# Side-chain requirements at a nanobody interface with a bacterial DUF4242 protein

The target was a bacterial DUF4242 domain-containing protein, possibly a single domain of it, with the sequence: MNLYAILRRDGFADGPTLEAAAARSTEVGNSMPDDVRWIRSYVLGEGSGALGTVCIYEASSEEAIRRHAEAADLPVSEIIPIQDTVVVRPDPA

The starting binder was a nanobody (VHH) with the sequence: QLQLVESGGGLVQAGGSMRLSCAASRNIGPPFTGWHRQAPGKQRELVAKIFVTFPTYADSVKGRFTISRDNTKNTVYLQMNSLKVEDTAVYYCAAFDASDSRTYWGQGTQVTVSS

Predicted structure:
Amino acid sequence: MNLYAILRRDGFADGPTLEAAAARSTEVGNSMPDDVRWIRSYVLGEGSGALGTVCIYEASSEEAIRRHAEAADLPVSEIIPIQDTVVVRPDPA
Amino acid sequence: QLQLVESGGGLVQAGGSMRLSCAASRNIGPPFTGWHRQAPGKQRELVAKIFVTFPTYADSVKGRFTISRDNTKNTVYLQMNSLKVEDTAVYYCAAFDASDSRTYWGQGTQVTVSS
């Protein structure tokens, strides 16, 4: 599997909405473990007041990411293959 | 696999304050952590939960209790203010681990509010 960045811009109206989406994402991801694996997400404060995410997944293909998002009812703004990773410091606490 | 350890419970007079802590044995994935309570002869009820930084509270504790998270210590706190006798219960910490889709529970800590 390869690494992908998934942008979900303005995808969630509020925290409870994002929480429900995270629960759906996990349930669907566990039903397709050879196709997607959730690694990390960054929650974005959007200019609209809504929330977005940058989700980092391992996946078998871009199609697997779209199948997962469709089954979990998750917004997808963009799917970007991650070519390489550079870690200078761990994420701040 | 994931272990949760509650601390901070005890006896307090009505109107007082108390802070509960829930320490996790490791950082968990999209972390959902919450506090539940069970009074004698009653069903266990959700008190407060926090997803990332977004808290949700039971109506009975809104404005009195505050849930917060310290990711550097893998710890979630419940600050309980303006305590009432009806807040007397065993308080349980619970966490959902997205990596294995399991809910983990602490062993509970007794909170007793005397009038």
């Amino acid at each position: 599997m390869n690494l992908y960045a998934i942008l979900r811009r303005d995808g969630f109206a509020d925290g409870p909405t994002l929480e429900a989406a995270a629960a759906r994402s996990t349930e669907v991801g566990n039903s397709m473990p050879d196709d997607v694996r959730w690694i990390r997400s960054y929650v974005l404060g959007e200019g609209s007041g809504a929330l977005g995410t940058v989700c980092i997944y391992e996946a078998s293909s871009e199609e697997a990411i779209r199948r997962h998002a469709e089954a979990a009812d998750l917004p997808v703004s963009e799917i970007i293959p991650i070519q390489d990773t550079v870690v200078v410091r761990p994420d701040p606490a | 696999q994931l272990q949760l350890v509650e601390s901070g419970g005890g006896l307090v007079q009505a109107g007082g304050s108390m802070r509960l802590s829930c320490a996790a044995s490791r950082n968990i994935g999209p972390p959902f952590t919450g506090w539940h309570r069970q009074a004698p002869g009653k069903q266990r009820e959700l008190v407060a939960k926090i997803f990332v930084t977004f808290p949700t509270y039971a109506d009975s504790v809104k404005g009195r209790f505050t849930i917060s998270r310290d990711n550097t210590k893998n710890t979630v706190y419940l600050q309980m203010n303006s305590l009432k006798v009806e807040d007397t219960a065993v308080y349980y910490c619970a966490a959902f681990d997205a990596s294995d889709s399991r809910t983990y529970w602490g062993q509970g800590t007794q909170v007793t509010v005397s009038s």

The site centred on a helical stretch of the target from Gly15 to Asn30. In the binder's CDR2, Phe51 lay against target Leu18, Glu19 and Ala22, Lys49 formed a salt bridge with Glu19, and Phe54 rested on Gly15 and the strand residue Leu51. Phe32 of CDR1 also leaned on target Glu19. From CDR3, Phe96 met target Thr26, and Ser101 made a hydrogen bond to Asn30.

All structures and binding outcomes described here were predicted by computation, and none was measured experimentally. Each mutant was made from the best design so far, the incumbent, and compared with it. Residues are numbered sequentially along each chain, without an antibody numbering scheme.

## CDR2 and accompanying CDR3 positions

With F51V, computed binding went down. Binder Phe51 had spanned target Leu18, Glu19 and Ala22, whereas the valine mutant could not be placed reliably on the target. A short, branched side chain probably could not cover the surface that the ring had covered.

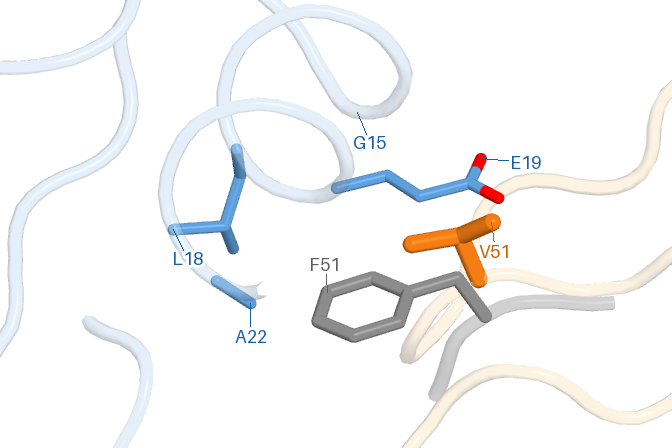
F51V overlaid on the incumbent's pose, with the old side chain in gray, the new one in orange, and target Gly15, Leu18, Glu19 and Ala22 in blue. The close-ups each come from a single predicted structure, whose polar contacts are dashed; the text goes by what most predictions agree on, which may be fewer bonds.

The pair F54M and S101Y was computed to be unfavorable. One edit removed the CDR2 ring that lay on target Gly15 and Leu51, and the other put a bulky ring in place of the small CDR3 hydroxyl bonded to Asn30. No dependable binding arrangement emerged, and the loss could not be assigned to either edit.

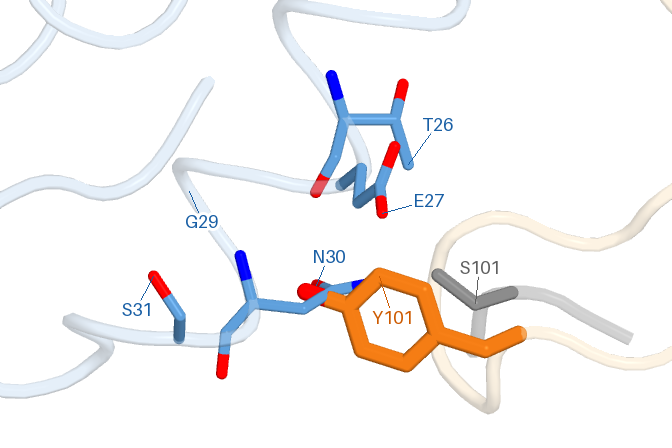
S101Y superimposed on the incumbent's pose, near target Thr26, Glu27 and Asn30.

The modelled interface deteriorated with F51S. Serine offered little nonpolar surface to replace the ring against target Leu18 and Ala22, which may explain why the binder's position became uncertain.

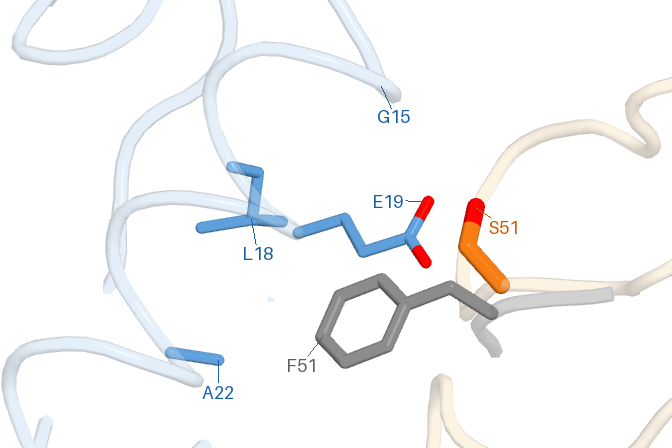
F51S laid onto the incumbent's pose, beside target Gly15, Leu18, Glu19 and Ala22.

F51N also lowered computed binding, and the complex was again poorly defined. Asparagine is larger than serine, but its amide needs hydrogen-bond partners, and the hydrocarbon side chains of target Leu18 and Ala22 were presumably poor company for it.

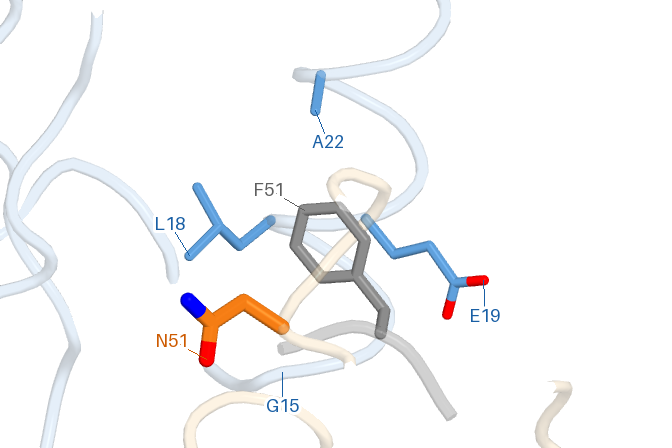
F51N with target Gly15, Leu18, Glu19 and Ala22.

K49N, nearby in CDR2, was computed to be unfavorable. The long, positively charged lysine had paired with target Glu19, a salt bridge that a short, neutral asparagine cannot form. The mutant had no trustworthy placement, suggesting that the charge pair helped to orient the binder.

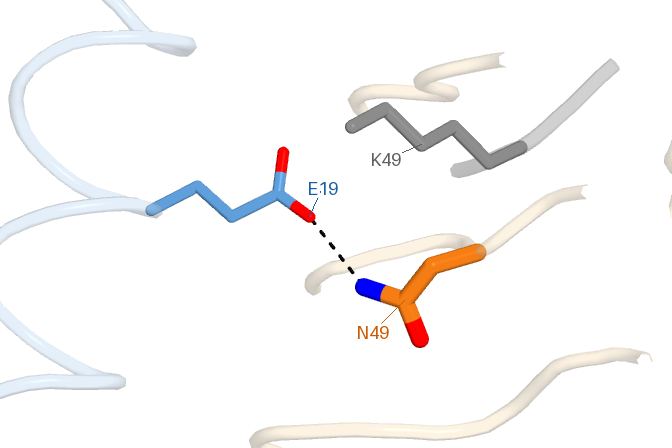
K49N and target Glu19.

When F51R was combined with A98G, the modelled interface deteriorated. Arginine brought a charge to the ring's place by target Leu18, Glu19 and Ala22, while glycine removed a CDR3 methyl group that had only grazed Thr26. Despite the nearby glutamate as a possible partner for arginine, no convincing complex was predicted. The effects of the two edits could not be separated.

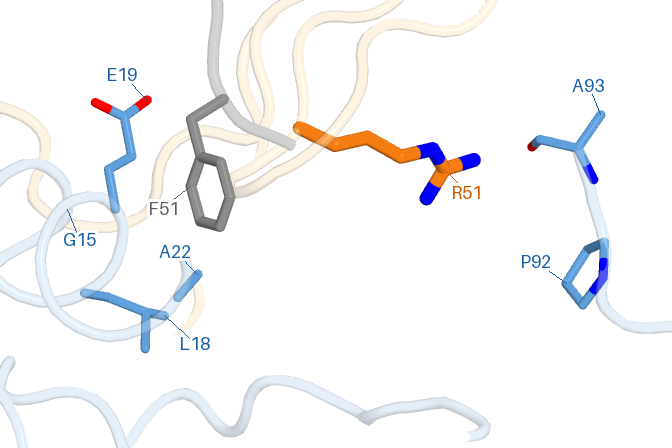
F51R with target Gly15, Leu18, Glu19, Ala22, Pro92 and Ala93.

Computed binding fell with F51M. Methionine is hydrophobic and approaches phenylalanine in size, yet the defined contacts with target Leu18, Glu19 and Ala22 gave way to an uncertain arrangement. The flatness and rigidity of the ring therefore seemed to matter along with its nonpolar character.

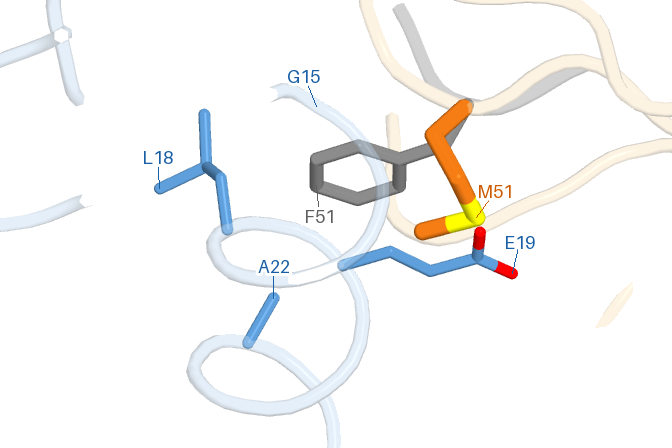
F51M overlaid on the incumbent's pose, with target Gly15, Leu18, Glu19 and Ala22.

F51K was likewise computed to be unfavorable. Lysine might in principle have paired with target Glu19, but binder Lys49 already did so, and a flexible, charged chain was probably a poor cover for Leu18 and Ala22. The mutant's contacts could not be established, and the starting design remained the incumbent.

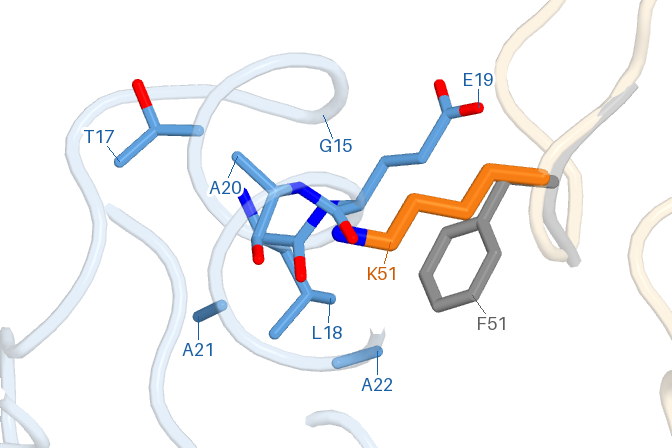
F51K superimposed on the incumbent's pose, among target residues including Gly15, Leu18, Glu19 and Ala22.

## The margins of the three loops

The modelled interface improved with P30I and V52L, and this mutant became the incumbent. In CDR1, neither proline nor isoleucine at position 30 kept a lasting contact with the target. In CDR2, Val52 had also lacked one, whereas Leu52 brushed target Leu18 and the strand residue Val43. Such light contact hardly explained the gain. The longer leucine or a CDR1 backbone freed of a proline might have helped, but neither edit was tested alone.

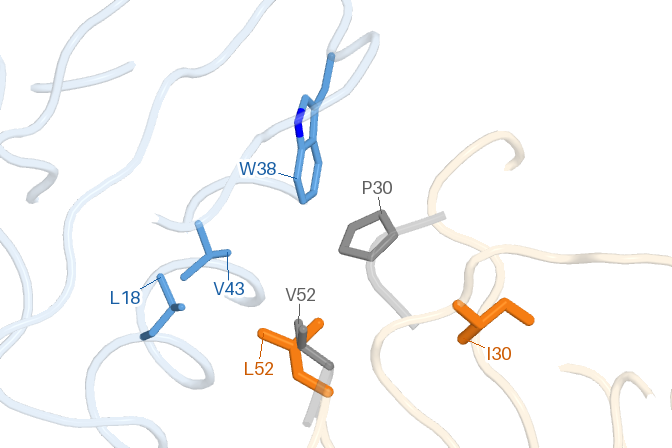
V52L and P30I with target Leu18, Trp38 and Val43.

With A98M, computed binding went up sharply, and the edit was carried forward. Ala98 of CDR3 had no persistent contact in the incumbent, but Met98 lay against the target strand residue Trp38 and made a backbone hydrogen bond to Asn30. Elsewhere, binder Asn71 and Thr72 gained contact with Ala93 in a target loop. Methionine's long, polarizable side chain suits aromatic neighbours, and it plausibly reached a tryptophan surface too distant for alanine.

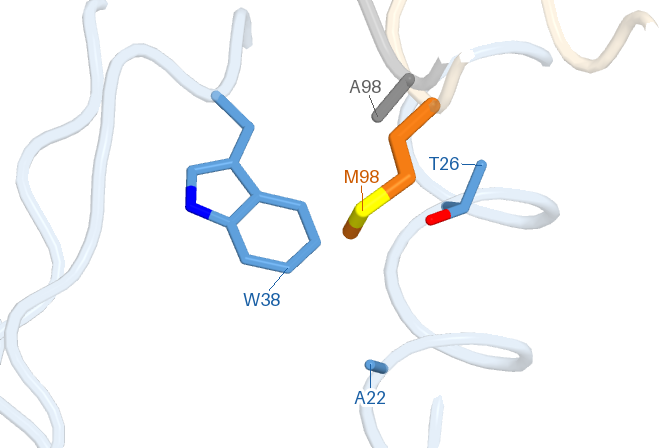
A98M with target Ala22, Thr26 and Trp38.

## The surface around target Glu19 and Trp38

F32L together with F51Y was computed to be unfavorable. In the incumbent, binder Phe32 rested on both target Glu19 and Ala22, whereas Leu32 only skimmed Glu19. Tyr51 kept the contacts with target Leu18 and Glu19 but lost Ala22. Farther away, binder Asn71 and Thr72 parted from target Ala93, and Phe96 from Thr26. These scattered losses suggested a shift of the whole binder, although either edit could have caused it.

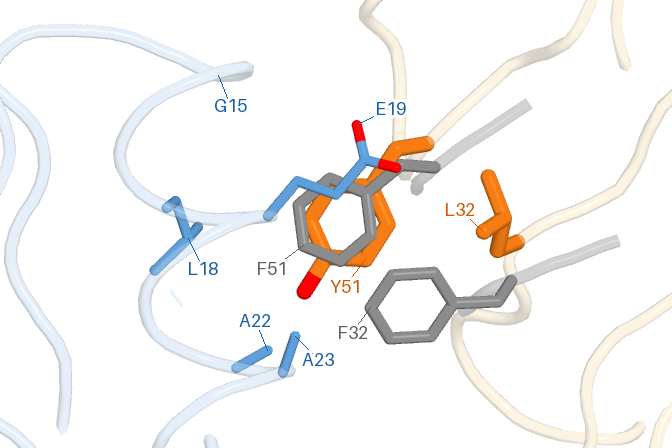
F51Y and F32L with target Gly15, Leu18, Glu19, Ala22 and Ala23.

Computed binding went down with F32S. Serine formed a hydrogen bond to target Glu19 but gave up the ring's packing against Glu19 and Ala22. The new bond, which would have to compete with water, apparently did not repay the lost surface contact.

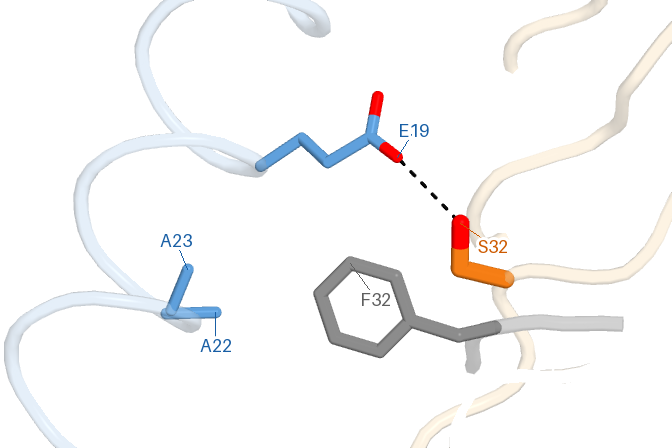
F32S beside target Glu19, Ala22 and Ala23.

The modelled interface deteriorated severely when F51K was paired with M98Y. The mutant lacked both the ring on target Leu18, Glu19 and Ala22 and the methionine on Trp38, and it could not be positioned with any certainty. Because F51K had already been unfavorable alone, the result said little about tyrosine at binder position 98.

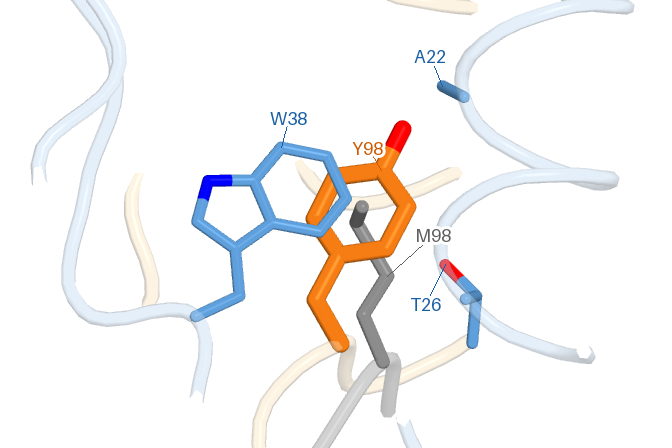
M98Y laid onto the incumbent's pose, with target Ala22, Thr26 and Trp38.

F32P with M98L was computed to be strongly unfavorable. Binder Pro32 retained only a glancing contact with target Glu19 and none with Ala22. Leu98 still reached target Trp38 and also met Ala22, while its backbone hydrogen bond went to Thr26 instead of Asn30. Since position 98 stayed engaged, the missing ring or proline's backbone constraint was a plausible cause, but a cost from leucine could not be excluded.

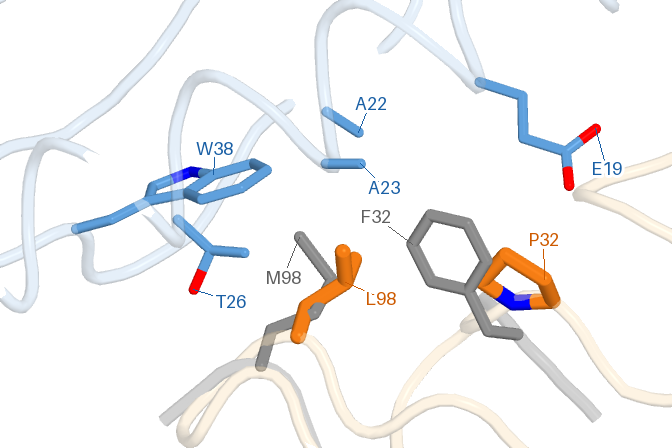
M98L and F32P with target Glu19, Ala22, Ala23, Thr26 and Trp38.

## Along the helical face from Leu18 to Asn30

P31L raised computed binding and was kept in the new incumbent. Pro31 of CDR1 had made no stable contact, whereas Leu31 settled on target Ala22 and Ala23. Alanines leave a low, nonpolar patch on a helix, which a leucine was probably well shaped to cover. The gain came even though binder Phe32 lost its contact with target Ala22, and binder Thr72 its contact with Ala93.

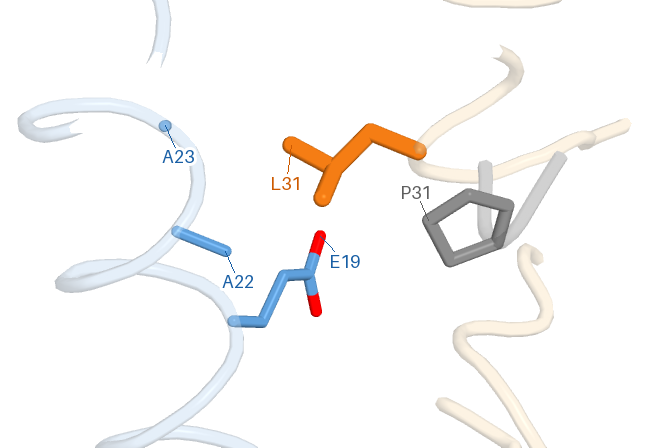
P31L beside target Glu19, Ala22 and Ala23.

With D100Y and S101H in CDR3, computed binding dropped steeply. Binder Asp100 had only lightly met target Asn30, while Ser101 had been hydrogen-bonded to it. With two rings in their place, the complex was no longer reliably predicted. Both mutants that enlarged Ser101 had fared worse, consistent with a preference for a small side chain, though each carried a second edit.

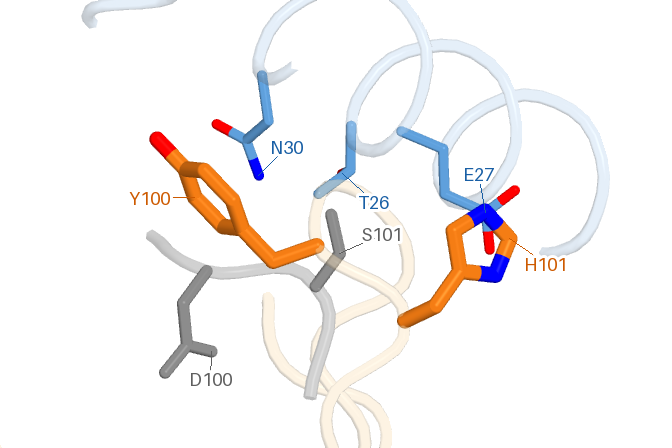
S101H and D100Y overlaid on the incumbent's pose, near target Thr26, Glu27 and Asn30.

F32H was computed to be highly unfavorable. Binder Phe32 had by then been resting on target Glu19 alone, yet replacing it left the binding geometry unresolved. Histidine is aromatic but smaller and more polar, so the position appeared to need a large nonpolar ring, perhaps partly to support neighbouring binder side chains.

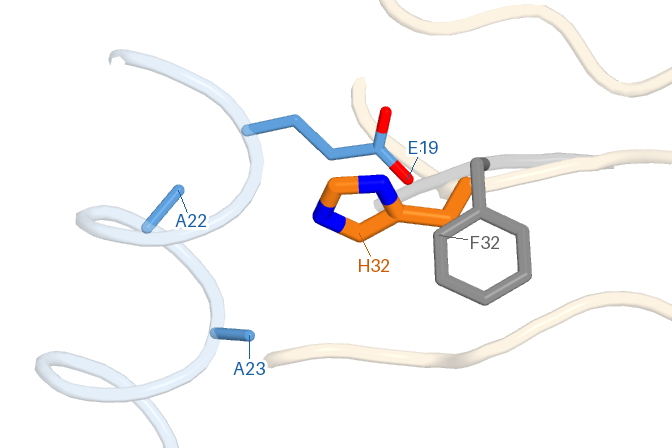
F32H superimposed on the incumbent's pose, with target Glu19, Ala22 and Ala23.

The modelled interface deteriorated greatly with F51I. Isoleucine kept the contact with target Glu19 but lost Leu18 and Ala22. As with valine and methionine, hydrophobicity was not enough, and the branched side chain seemed unable to match the span of the ring.

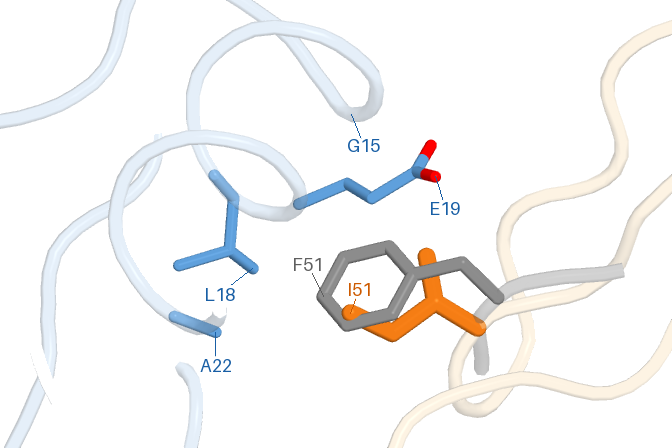
F51I with target Gly15, Leu18, Glu19 and Ala22.

## The interface as a whole

The best design carried P30I, P31L, V52L and A98M. Its computed binding was far above that of the starting nanobody, and its interface was predicted with confidence.

Its sequence was: QLQLVESGGGLVQAGGSMRLSCAASRNIGILFTGWHRQAPGKQRELVAKIFLTFPTYADSVKGRFTISRDNTKNTVYLQMNSLKVEDTAVYYCAAFDMSDSRTYWGQGTQVTVSS

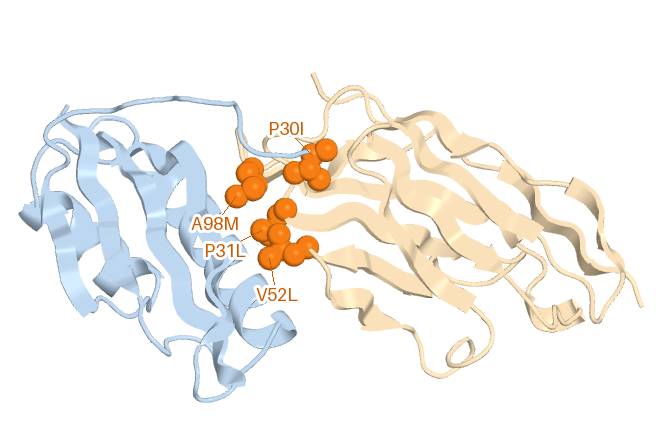
The whole final complex, with the target in pale blue, the binder in pale orange and the side chains that differ from the start as orange spheres.

The predictions favored a binder that covered the target's helical face with nonpolar side chains while pairing with the charge of Glu19. At the centre, binder Phe51 spanned target Leu18, Glu19 and Ala22, Phe32 lay against Glu19, and Lys49 supplied the salt bridge. Around them, binder Phe54 covered target Gly15 and Leu51, Phe96 met Thr26, and the small hydroxyl side chain of Ser101 bonded to Asn30. The needs of these three outer positions were less certain, because Phe54 and Ser101 were changed only alongside other edits and Phe96 was never changed.

The clearest predicted gains came from extending hydrophobic side chains onto neighbouring surface. Methionine was favored at binder position 98, where in the final design it rested on target Thr26 and Trp38 and made a backbone hydrogen bond to Asn30. Leucine was favored at position 31, over target Ala22 and Ala23, while binder Ile30 and Leu52 were supported only as a pair. The predictions disfavored aliphatic, polar or positively charged replacements for Phe51, smaller or more polar residues at position 32, loss of the lysine at position 49 and, more tentatively, bulky rings beside target Asn30.